Student: The target is 7,8-dihydroneopterin aldolase from Brevundimonas.

Target sequence: MRFERLDVFVRGLEVEAGIGVYDHEQGRLQRLVIDVTLALEPRPIEKLGDTINYETVAEAAHAIAAEGHVGLVETFAERLARACLEDGRVRRATVRIEKPGALNAVAAPGCEIVLAR

Starting minibinder sequence: SPAARAARRRYQMKMRRLTRAMQRFERYSRQLLVASQGDPEVLAAVQRNIRNAGEAAQRMGEHMVEQYEEDLRQ

This is the structural model for those sequences.
């Protein structure tokens, strides 16, 4: 038997960030809801180093939010995906970000980025 | 040893990046506090952002030290 797939994920990560290009969005924070899925090299999970500390995803997201205002949600998602890929065990990072309440007609507009090495 | 020097260089580079990120964080935090103009709801959101960022930076620093110490055991 062999492992075919190993994904680690974080769902519903809430981050307050400066986001948007419009004047009324400057100088304030908006709530983002972030889902991240990391595709790892398929391996037996009995070894201590075979998995990723999903806490590092939350740390990276908060670090990005803390460094400054980001004009586009797509940019935030790309930066988070790139940060996750700095770990060589990560083969692909999928980052979905939603801005709940940003549009009346929808529950949450957002984006999804898939970055692979 | 060459391995120990490589590990030290990786750690120093990561620590410099974290230090620069913390400088940007401090600058941005001041801008947000000024922009809040004393609005309690805006101020509360900024304070949560600052707390979460500080905790993230602390853990990132701890991860860097742990990785450095593990690299030196190689």
């Amino acid at each position: 038997m062999r492992f075919e797939r190993l994904d680690v994920f974080v769902r519903g990560l809430e981050v307050e960030a400066g986001i948007g290009v419009y004047d009324h969005e400057q100088g304030r924070l908006q709530r983002l809801v972030i889902d991240v899925t990391l595709a790892l090299e398929p391996r037996p999970i009995e070894k201590l180093g075979d998995t990723i500390n999903y806490e590092t995803v939350a740390e990276a997201a908060h670090a990005i939010a803390a460094e400054g205002h980001v004009g586009l949600v797509e940019t935030f998602a790309e930066r988070l995906a790139r940060a996750c890929l700095e770990d060589g065990r990560v083969r692909r990072a999928t980052v979905r970000i939603e801005k709940p309440g940003a549009l009346n007609a929808v529950a949450a507009p957002g984006c999804e980025i898939v970055l692979a090495r | 040893s060459p391995a120990a020097r490589a590990a030290r260089r990786r750690y120093q580079m990561k620590m410099r990046r974290l230090t620069r990120a913390m400088q940007r964080f401090e600058r941005y935090s001041r801008q947000l506090l000024v922009a809040s103009q004393g609005d309690p709801e805006v101020l509360a959101a900024v304070q949560r952002n600052i707390r979460n960022a500080g905790e993230a930076a602390q853990r990132m620093g701890e991860h860097m030290v742990e990785q450095y110490e593990e690299d030196l055991r190689q």

Tutor: Every structure and binding outcome here is a prediction from a modelled interface, not a measurement.

Student: What does p.Met60Glu do in the binder's second helix?

Tutor: It is predicted to weaken binding severely. Met60 lies against the target's Glu59 and Ala63, and with glutamate there the binder has no reliable bound position. The likely problem is that a flexible, nonpolar side chain gives way to a negative charge right beside a target carboxylate. The starting design remains the baseline.

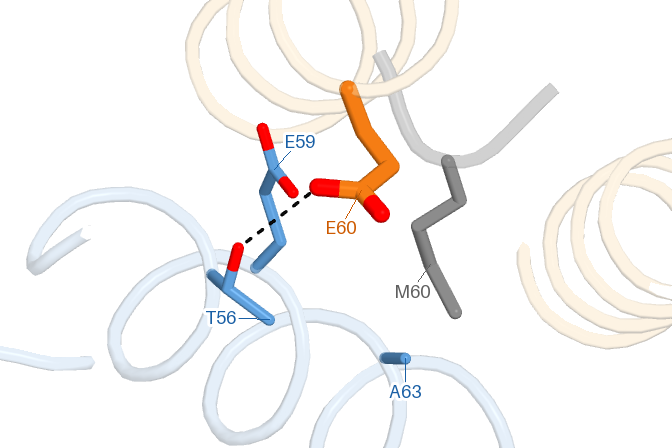
The p.Met60Glu edit near target Thr56, Glu59 and Ala63, with the old side chain gray, the new one orange and target residues blue. Dashes in these pictures mark polar contacts in a single prediction; the discussion ignores those that don't recur across predictions.

Student: What about p.Ala21Asn + p.Tyr28Ser + p.Ala53Gln?

Tutor: This variant is expected to hurt badly and is set aside. In the binder's first helix, Ala21 touches target Glu67, while Tyr28 covers the target stretch from Ala66 to His69. Ala53, in the second helix, only grazes target His62 and Ala66. No convincing complex emerges after the edits. Serine probably cannot fill the space of an aromatic ring, but enlarging either alanine could also contribute.

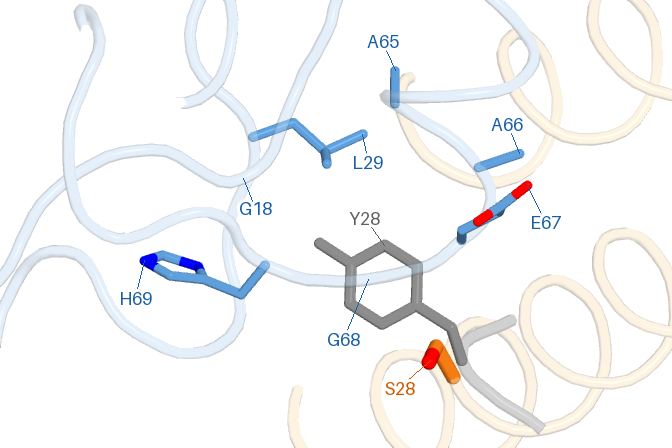
The p.Tyr28Ser edit, laid onto the baseline's pose, with target Leu29 and Ala65 through His69.

Student: How does p.Tyr28His + p.Arg48Ser + p.Arg59Glu fare?

Tutor: It is predicted to destabilize the complex greatly, so the baseline holds. Binder Arg48 normally forms a salt bridge with target Glu16, and binder Arg59 rests on target Glu59. The variant shrinks the ring at 28, removes the charge at 48 and reverses the charge at 59, and it cannot be placed on the target with confidence. Any of these edits could be responsible.

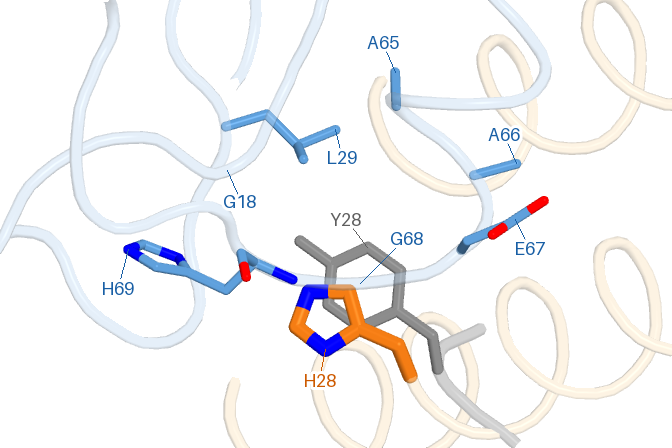
The p.Tyr28His edit, overlaid on the baseline's pose, beside target Gly18, Leu29 and Ala65 through His69.

Student: And p.Asn49Gln, in the second helix?

Tutor: That edit is predicted to improve binding, and it joins the baseline. Asn49 hydrogen-bonds to the backbone of target Glu16 and touches target Leu29. Gln49 packs against both and makes its hydrogen bond to the backbone of target Ala65. An amide suits exposed backbone groups, and linking a target strand with a target helix may be the advantage.

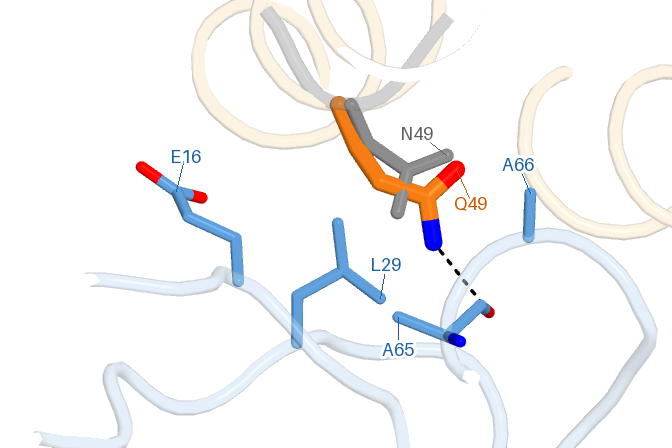
The p.Asn49Gln edit among target Glu16, Leu29, Ala65 and Ala66.

Student: What happens with p.Ala35Gly + p.Arg59Lys + p.His63Phe?

Tutor: Binding is predicted to weaken sharply, and none of these is kept. Gly35 loses the contact that alanine makes with target Gly27. Lys59 still touches target Glu59 but lacks arginine's salt bridges to target Glu55 and Glu59. Phe63 cannot reproduce histidine's hydrogen bond to that same Glu59, and binder Met60 also slips off target Ala63. Losing polar partners for the acidic patch is a plausible cause, though the edits are not separated.

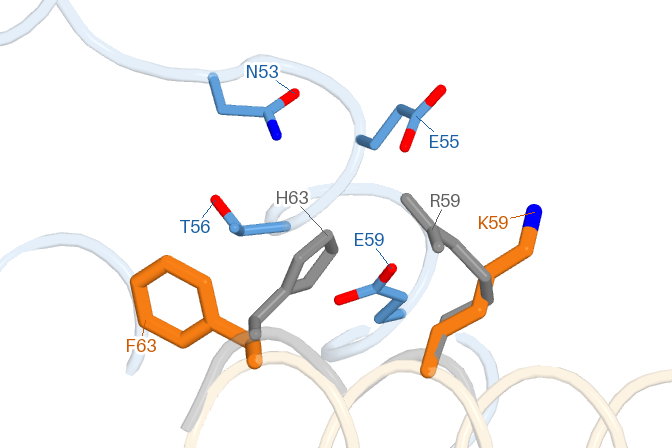
The p.Arg59Lys and p.His63Phe edits with target Asn53, Glu55, Thr56 and Glu59.

Student: How about p.Leu32Phe + p.Ala45Arg + p.Arg48Lys?

Tutor: The combination is predicted to impair binding heavily, leaving the baseline as it is. Locally it looks attractive. Phe32 extends leucine's contact with target Leu29 to Gly27 and Arg28. Arg45 lies against target Leu29 and pairs with Glu16, both of which alanine hardly reaches. Lys48 still touches target Glu16, but its salt bridge moves to Glu14.

Elsewhere, however, binder Arg17 and Arg24 lose their salt bridges to target Glu86 and Glu67, respectively, and binder Tyr28 loses touch with that Glu67. The added bulk may push the first helix out of position.

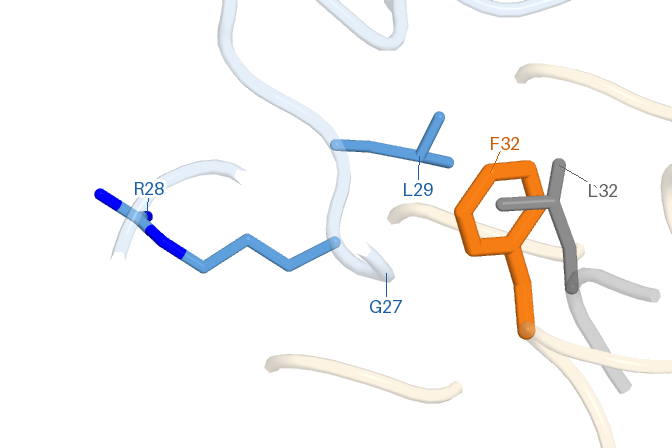
The p.Leu32Phe edit next to target Gly27, Arg28 and Leu29.

Student: What is the prediction for p.Tyr28Pro alone?

Tutor: It is expected to hurt a great deal, so tyrosine stays. Its ring spans target Ala66 through His69, where a helix runs into a loop, and the proline variant has no dependable binding arrangement. Proline removes that broad surface and lacks the backbone hydrogen needed for a regular helix, so both packing and shape may suffer.

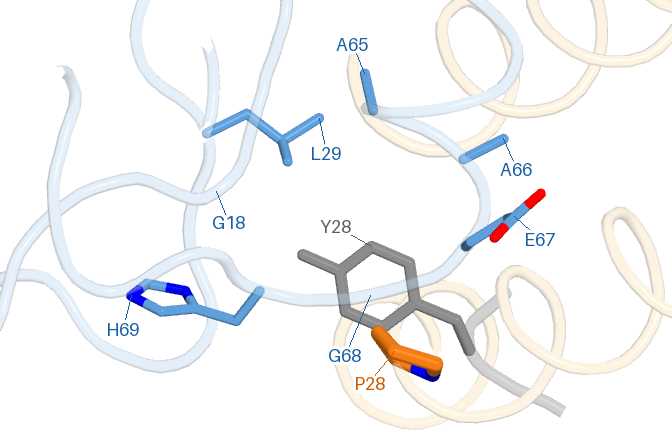
The p.Tyr28Pro edit, placed on the baseline's pose, near target Leu29 and Ala65 through His69.

Student: And p.Leu32Met, in the first helix?

Tutor: Predicted binding is about the same. The flexible methionine reaches target Gly27 and Arg28 as well as leucine's partner, Leu29, and binder Gln49 gains a hydrogen bond to the backbone of target Glu16. These extra contacts bring no clear benefit, and the baseline keeps leucine.

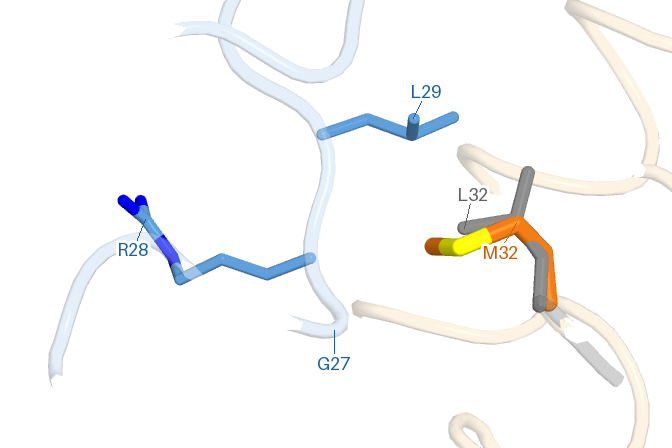
The p.Leu32Met edit alongside target Gly27, Arg28 and Leu29.

Student: What does p.His63Arg do?

Tutor: It is expected neither to help nor to hurt. In the second helix, His63 hydrogen-bonds to target Glu59, whereas Arg63 forms a salt bridge with it and touches target Thr56. Either side chain seems an adequate partner for the carboxylate. Histidine is retained.

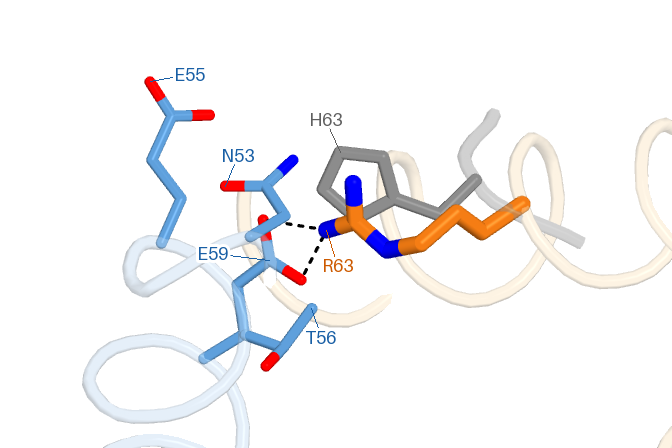
The p.His63Arg edit with target Asn53, Glu55, Thr56 and Glu59.

Student: How does p.Tyr28Phe compare with the baseline?

Tutor: It is predicted to destabilize the complex severely and is not adopted. Phenylalanine keeps the ring that lies over target Ala66 through His69, yet the variant finds no trustworthy bound position. Only the hydroxyl is missing, which suggests that this group matters. Tyrosine's modelled contacts show no hydrogen bond, though, so they do not explain why.

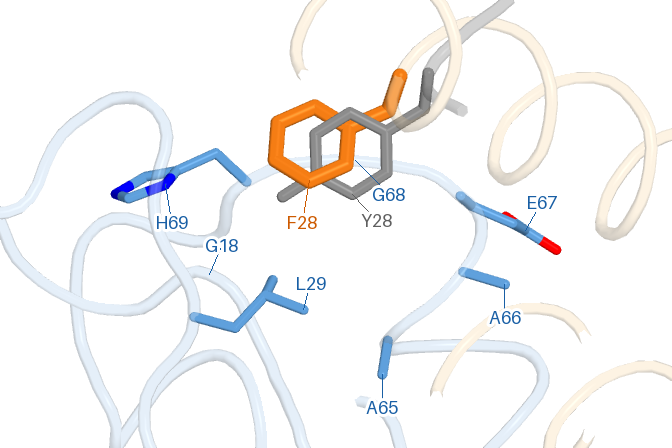
The p.Tyr28Phe edit, superimposed on the baseline's pose, with target Gly18, Leu29 and Ala65 through His69.

Student: What about p.Asn52His?

Tutor: The predicted stability of the complex hardly changes. Both side chains lean on target His62 from the binder's second helix, so the imidazole ring apparently offers nothing beyond the amide. Asn52 stays.

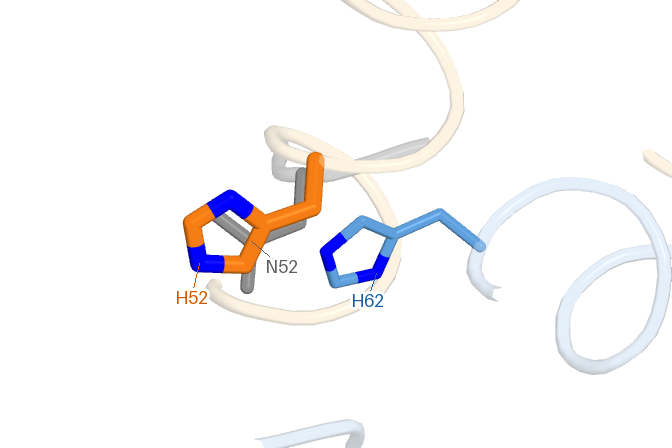
The p.Asn52His edit beside target His62.

Student: And p.Phe25Ala, in the first helix?

Tutor: This edit is predicted to strengthen binding, and the variant becomes the baseline. Alanine keeps phenylalanine's contact with target Ala66, while binder Leu32 picks up a contact with target Gly27. A methyl group seems sufficient here, and removing the ring may let the helix settle more comfortably against the target.

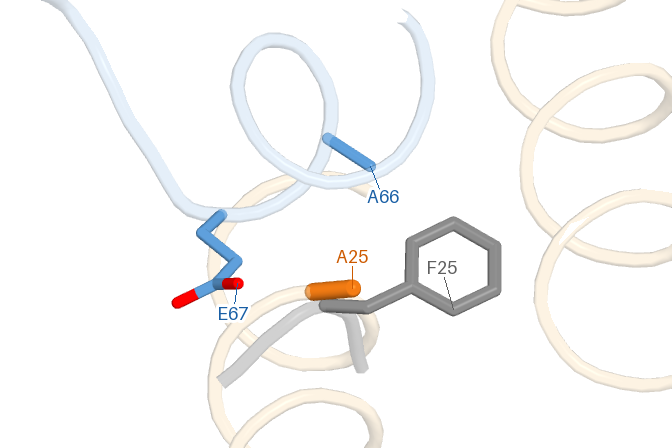
The p.Phe25Ala edit near target Ala66 and Glu67.

Student: What follows from p.Ala53Gly?

Tutor: No real change in binding is predicted. Ala53 only brushes target Ala66, and glycine is similarly marginal against target His62 and Ala66. Binder Leu32 loses its contact with target Gly27 at no evident cost, so that contact alone probably does not explain the gain from p.Phe25Ala. The baseline keeps Ala53.

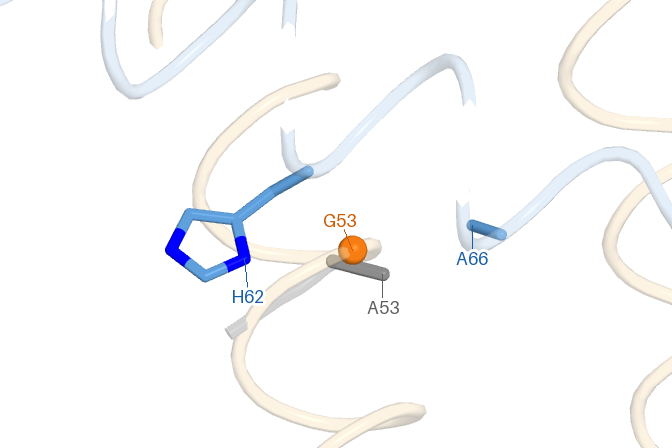
The p.Ala53Gly edit with target His62 and Ala66.

Student: How does p.Arg30Gln fare?

Tutor: It is expected to be neutral and is not carried forward. Neither side chain makes a lasting contact with the target from this spot in the first helix, which probably explains why the positive charge is dispensable.

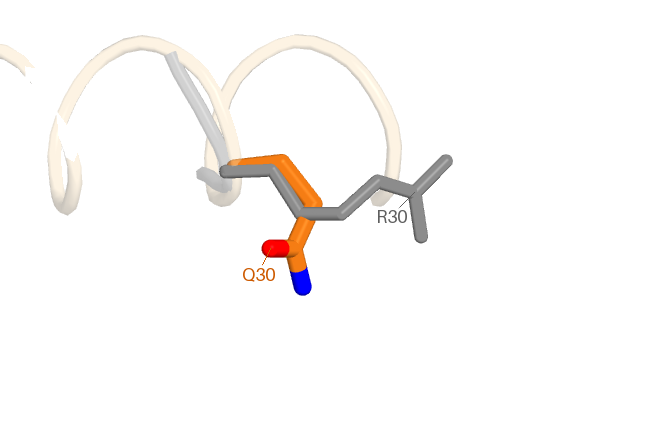
The p.Arg30Gln edit, with no target residue close enough to be drawn.

Student: What about p.Met60Tyr?

Tutor: It is predicted to impair binding, so methionine remains. Met60 fits against target Glu59 and Ala63, while Tyr60 merely skims the glutamate and loses the alanine. A rigid ring probably cannot follow the surface of this target helix as a flexible, nonpolar chain can.

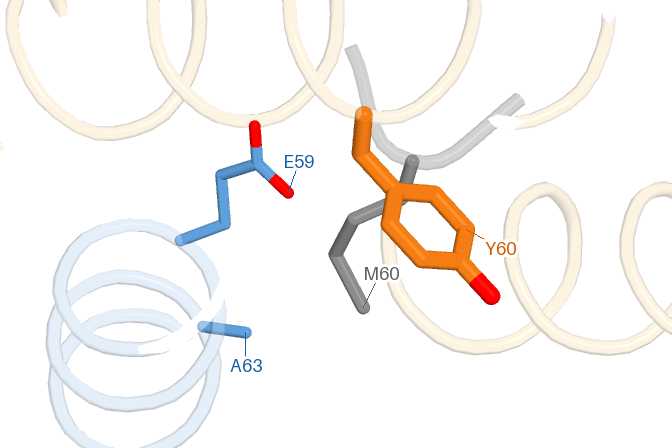
The p.Met60Tyr edit next to target Glu59 and Ala63.

Student: What happens with p.Val42Gln + p.Arg48Lys + p.Gln49Asn?

Tutor: Together these second-helix edits are predicted to stabilize the complex, and all enter the baseline. Val42 has no stable target contact, but Gln42 lies against target Arg28 and hydrogen-bonds to the backbone of Leu29. Lys48 trades arginine's salt bridge with target Glu16 for one with Glu14, while still touching Glu16. Asn49, the starting residue restored, gives up packing against target Glu16. It keeps the Leu29 contact and the backbone hydrogen bonds to target Glu16 and Ala65 that glutamine makes in the preceding baseline.

Nearby, binder Asp39 gains a salt bridge with target Arg28, and binder Ala45 settles onto target Glu16 and Leu29, although binder Leu32 leaves target Gly27. A broader hold on this target loop may explain the gain, but no single edit can take the credit.

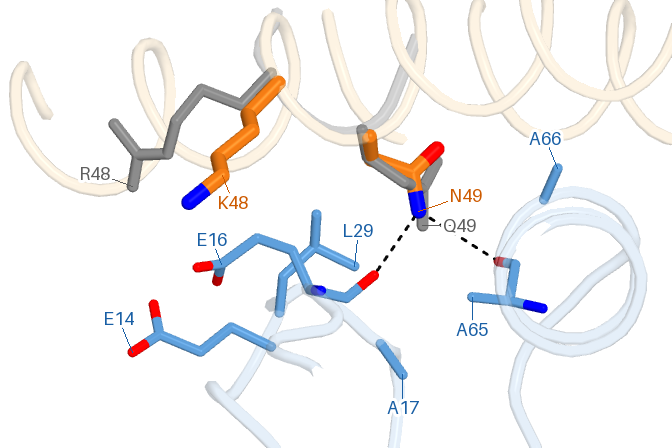
The p.Gln49Asn and p.Arg48Lys edits among target Glu14, Glu16, Leu29 and Ala65.

Student: And p.Arg17Lys?

Tutor: Binding is predicted to stay much as it is. In this baseline, Arg17 of the first helix has no persistent partner, while Lys17 forms a salt bridge with target Glu86. Such a pair may be too exposed to water to add much, and the edit is not kept.

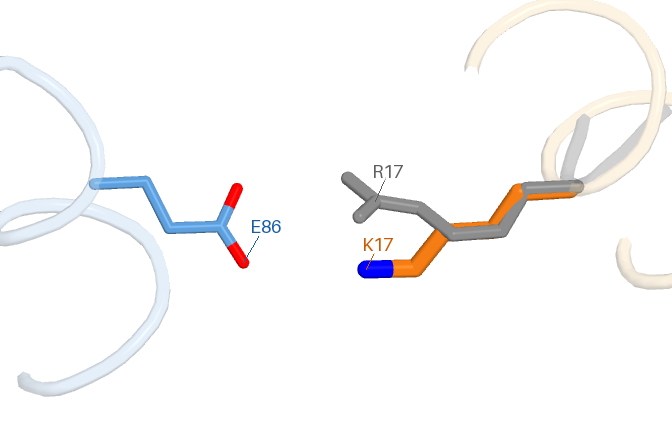
The p.Arg17Lys edit with target Glu86.

Student: Which design comes out best overall?

Tutor: It is the one carrying p.Phe25Ala + p.Val42Gln + p.Arg48Lys, with position 49 back at asparagine. It is predicted to bind far better than the start, and its interface is modelled with confidence.

Final sequence: SPAARAARRRYQMKMRRLTRAMQRAERYSRQLLVASQGDPEQLAAVQKNIRNAGEAAQRMGEHMVEQYEEDLRQ

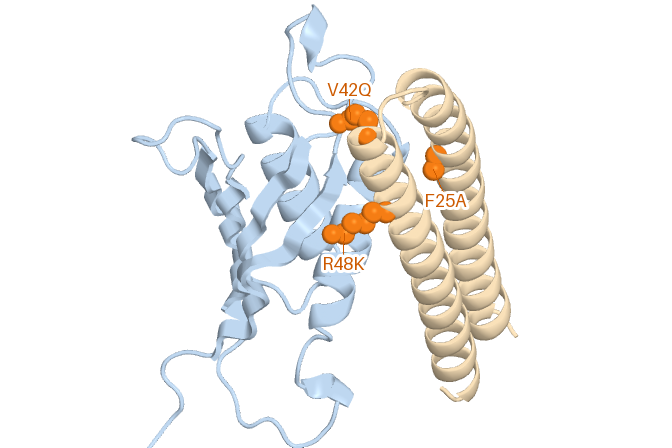
The whole final complex, with the target pale blue, the binder pale orange and the side chains that differ from the start as orange spheres.

Student: So what does this target want from a binder?

Tutor: On the binder's first helix, the predictions favor tyrosine at 28, lying over target Ala66, Glu67 and Gly68. They prefer a small alanine to phenylalanine at 25, with binder Ala21 and Arg24 meeting target Glu67 nearby.

Around the start of the second helix, they favor amides that reach the target's backbone, with Gln42 at target Leu29 and Asn49 at target Glu16 and Ala65. These come with complementary charges, binder Asp39 for target Arg28 and binder Lys48 for target Glu14, and the evidence supports them as a set. Farther along, the target's acidic Glu55 and Glu59 are best matched by binder Arg59, a flexible, nonpolar Met60 and a hydrogen-bond donor at 63, either histidine or arginine.

The predictions argue against replacing binder Tyr28, even with phenylalanine, and against glutamate or tyrosine at 60. More tentatively, they disfavor stripping polar partners from the acidic patch or adding bulk at 32 and 45 together. They favor side chains that fit without disturbing the rest of the interface, since an extra local contact often brings no predicted gain.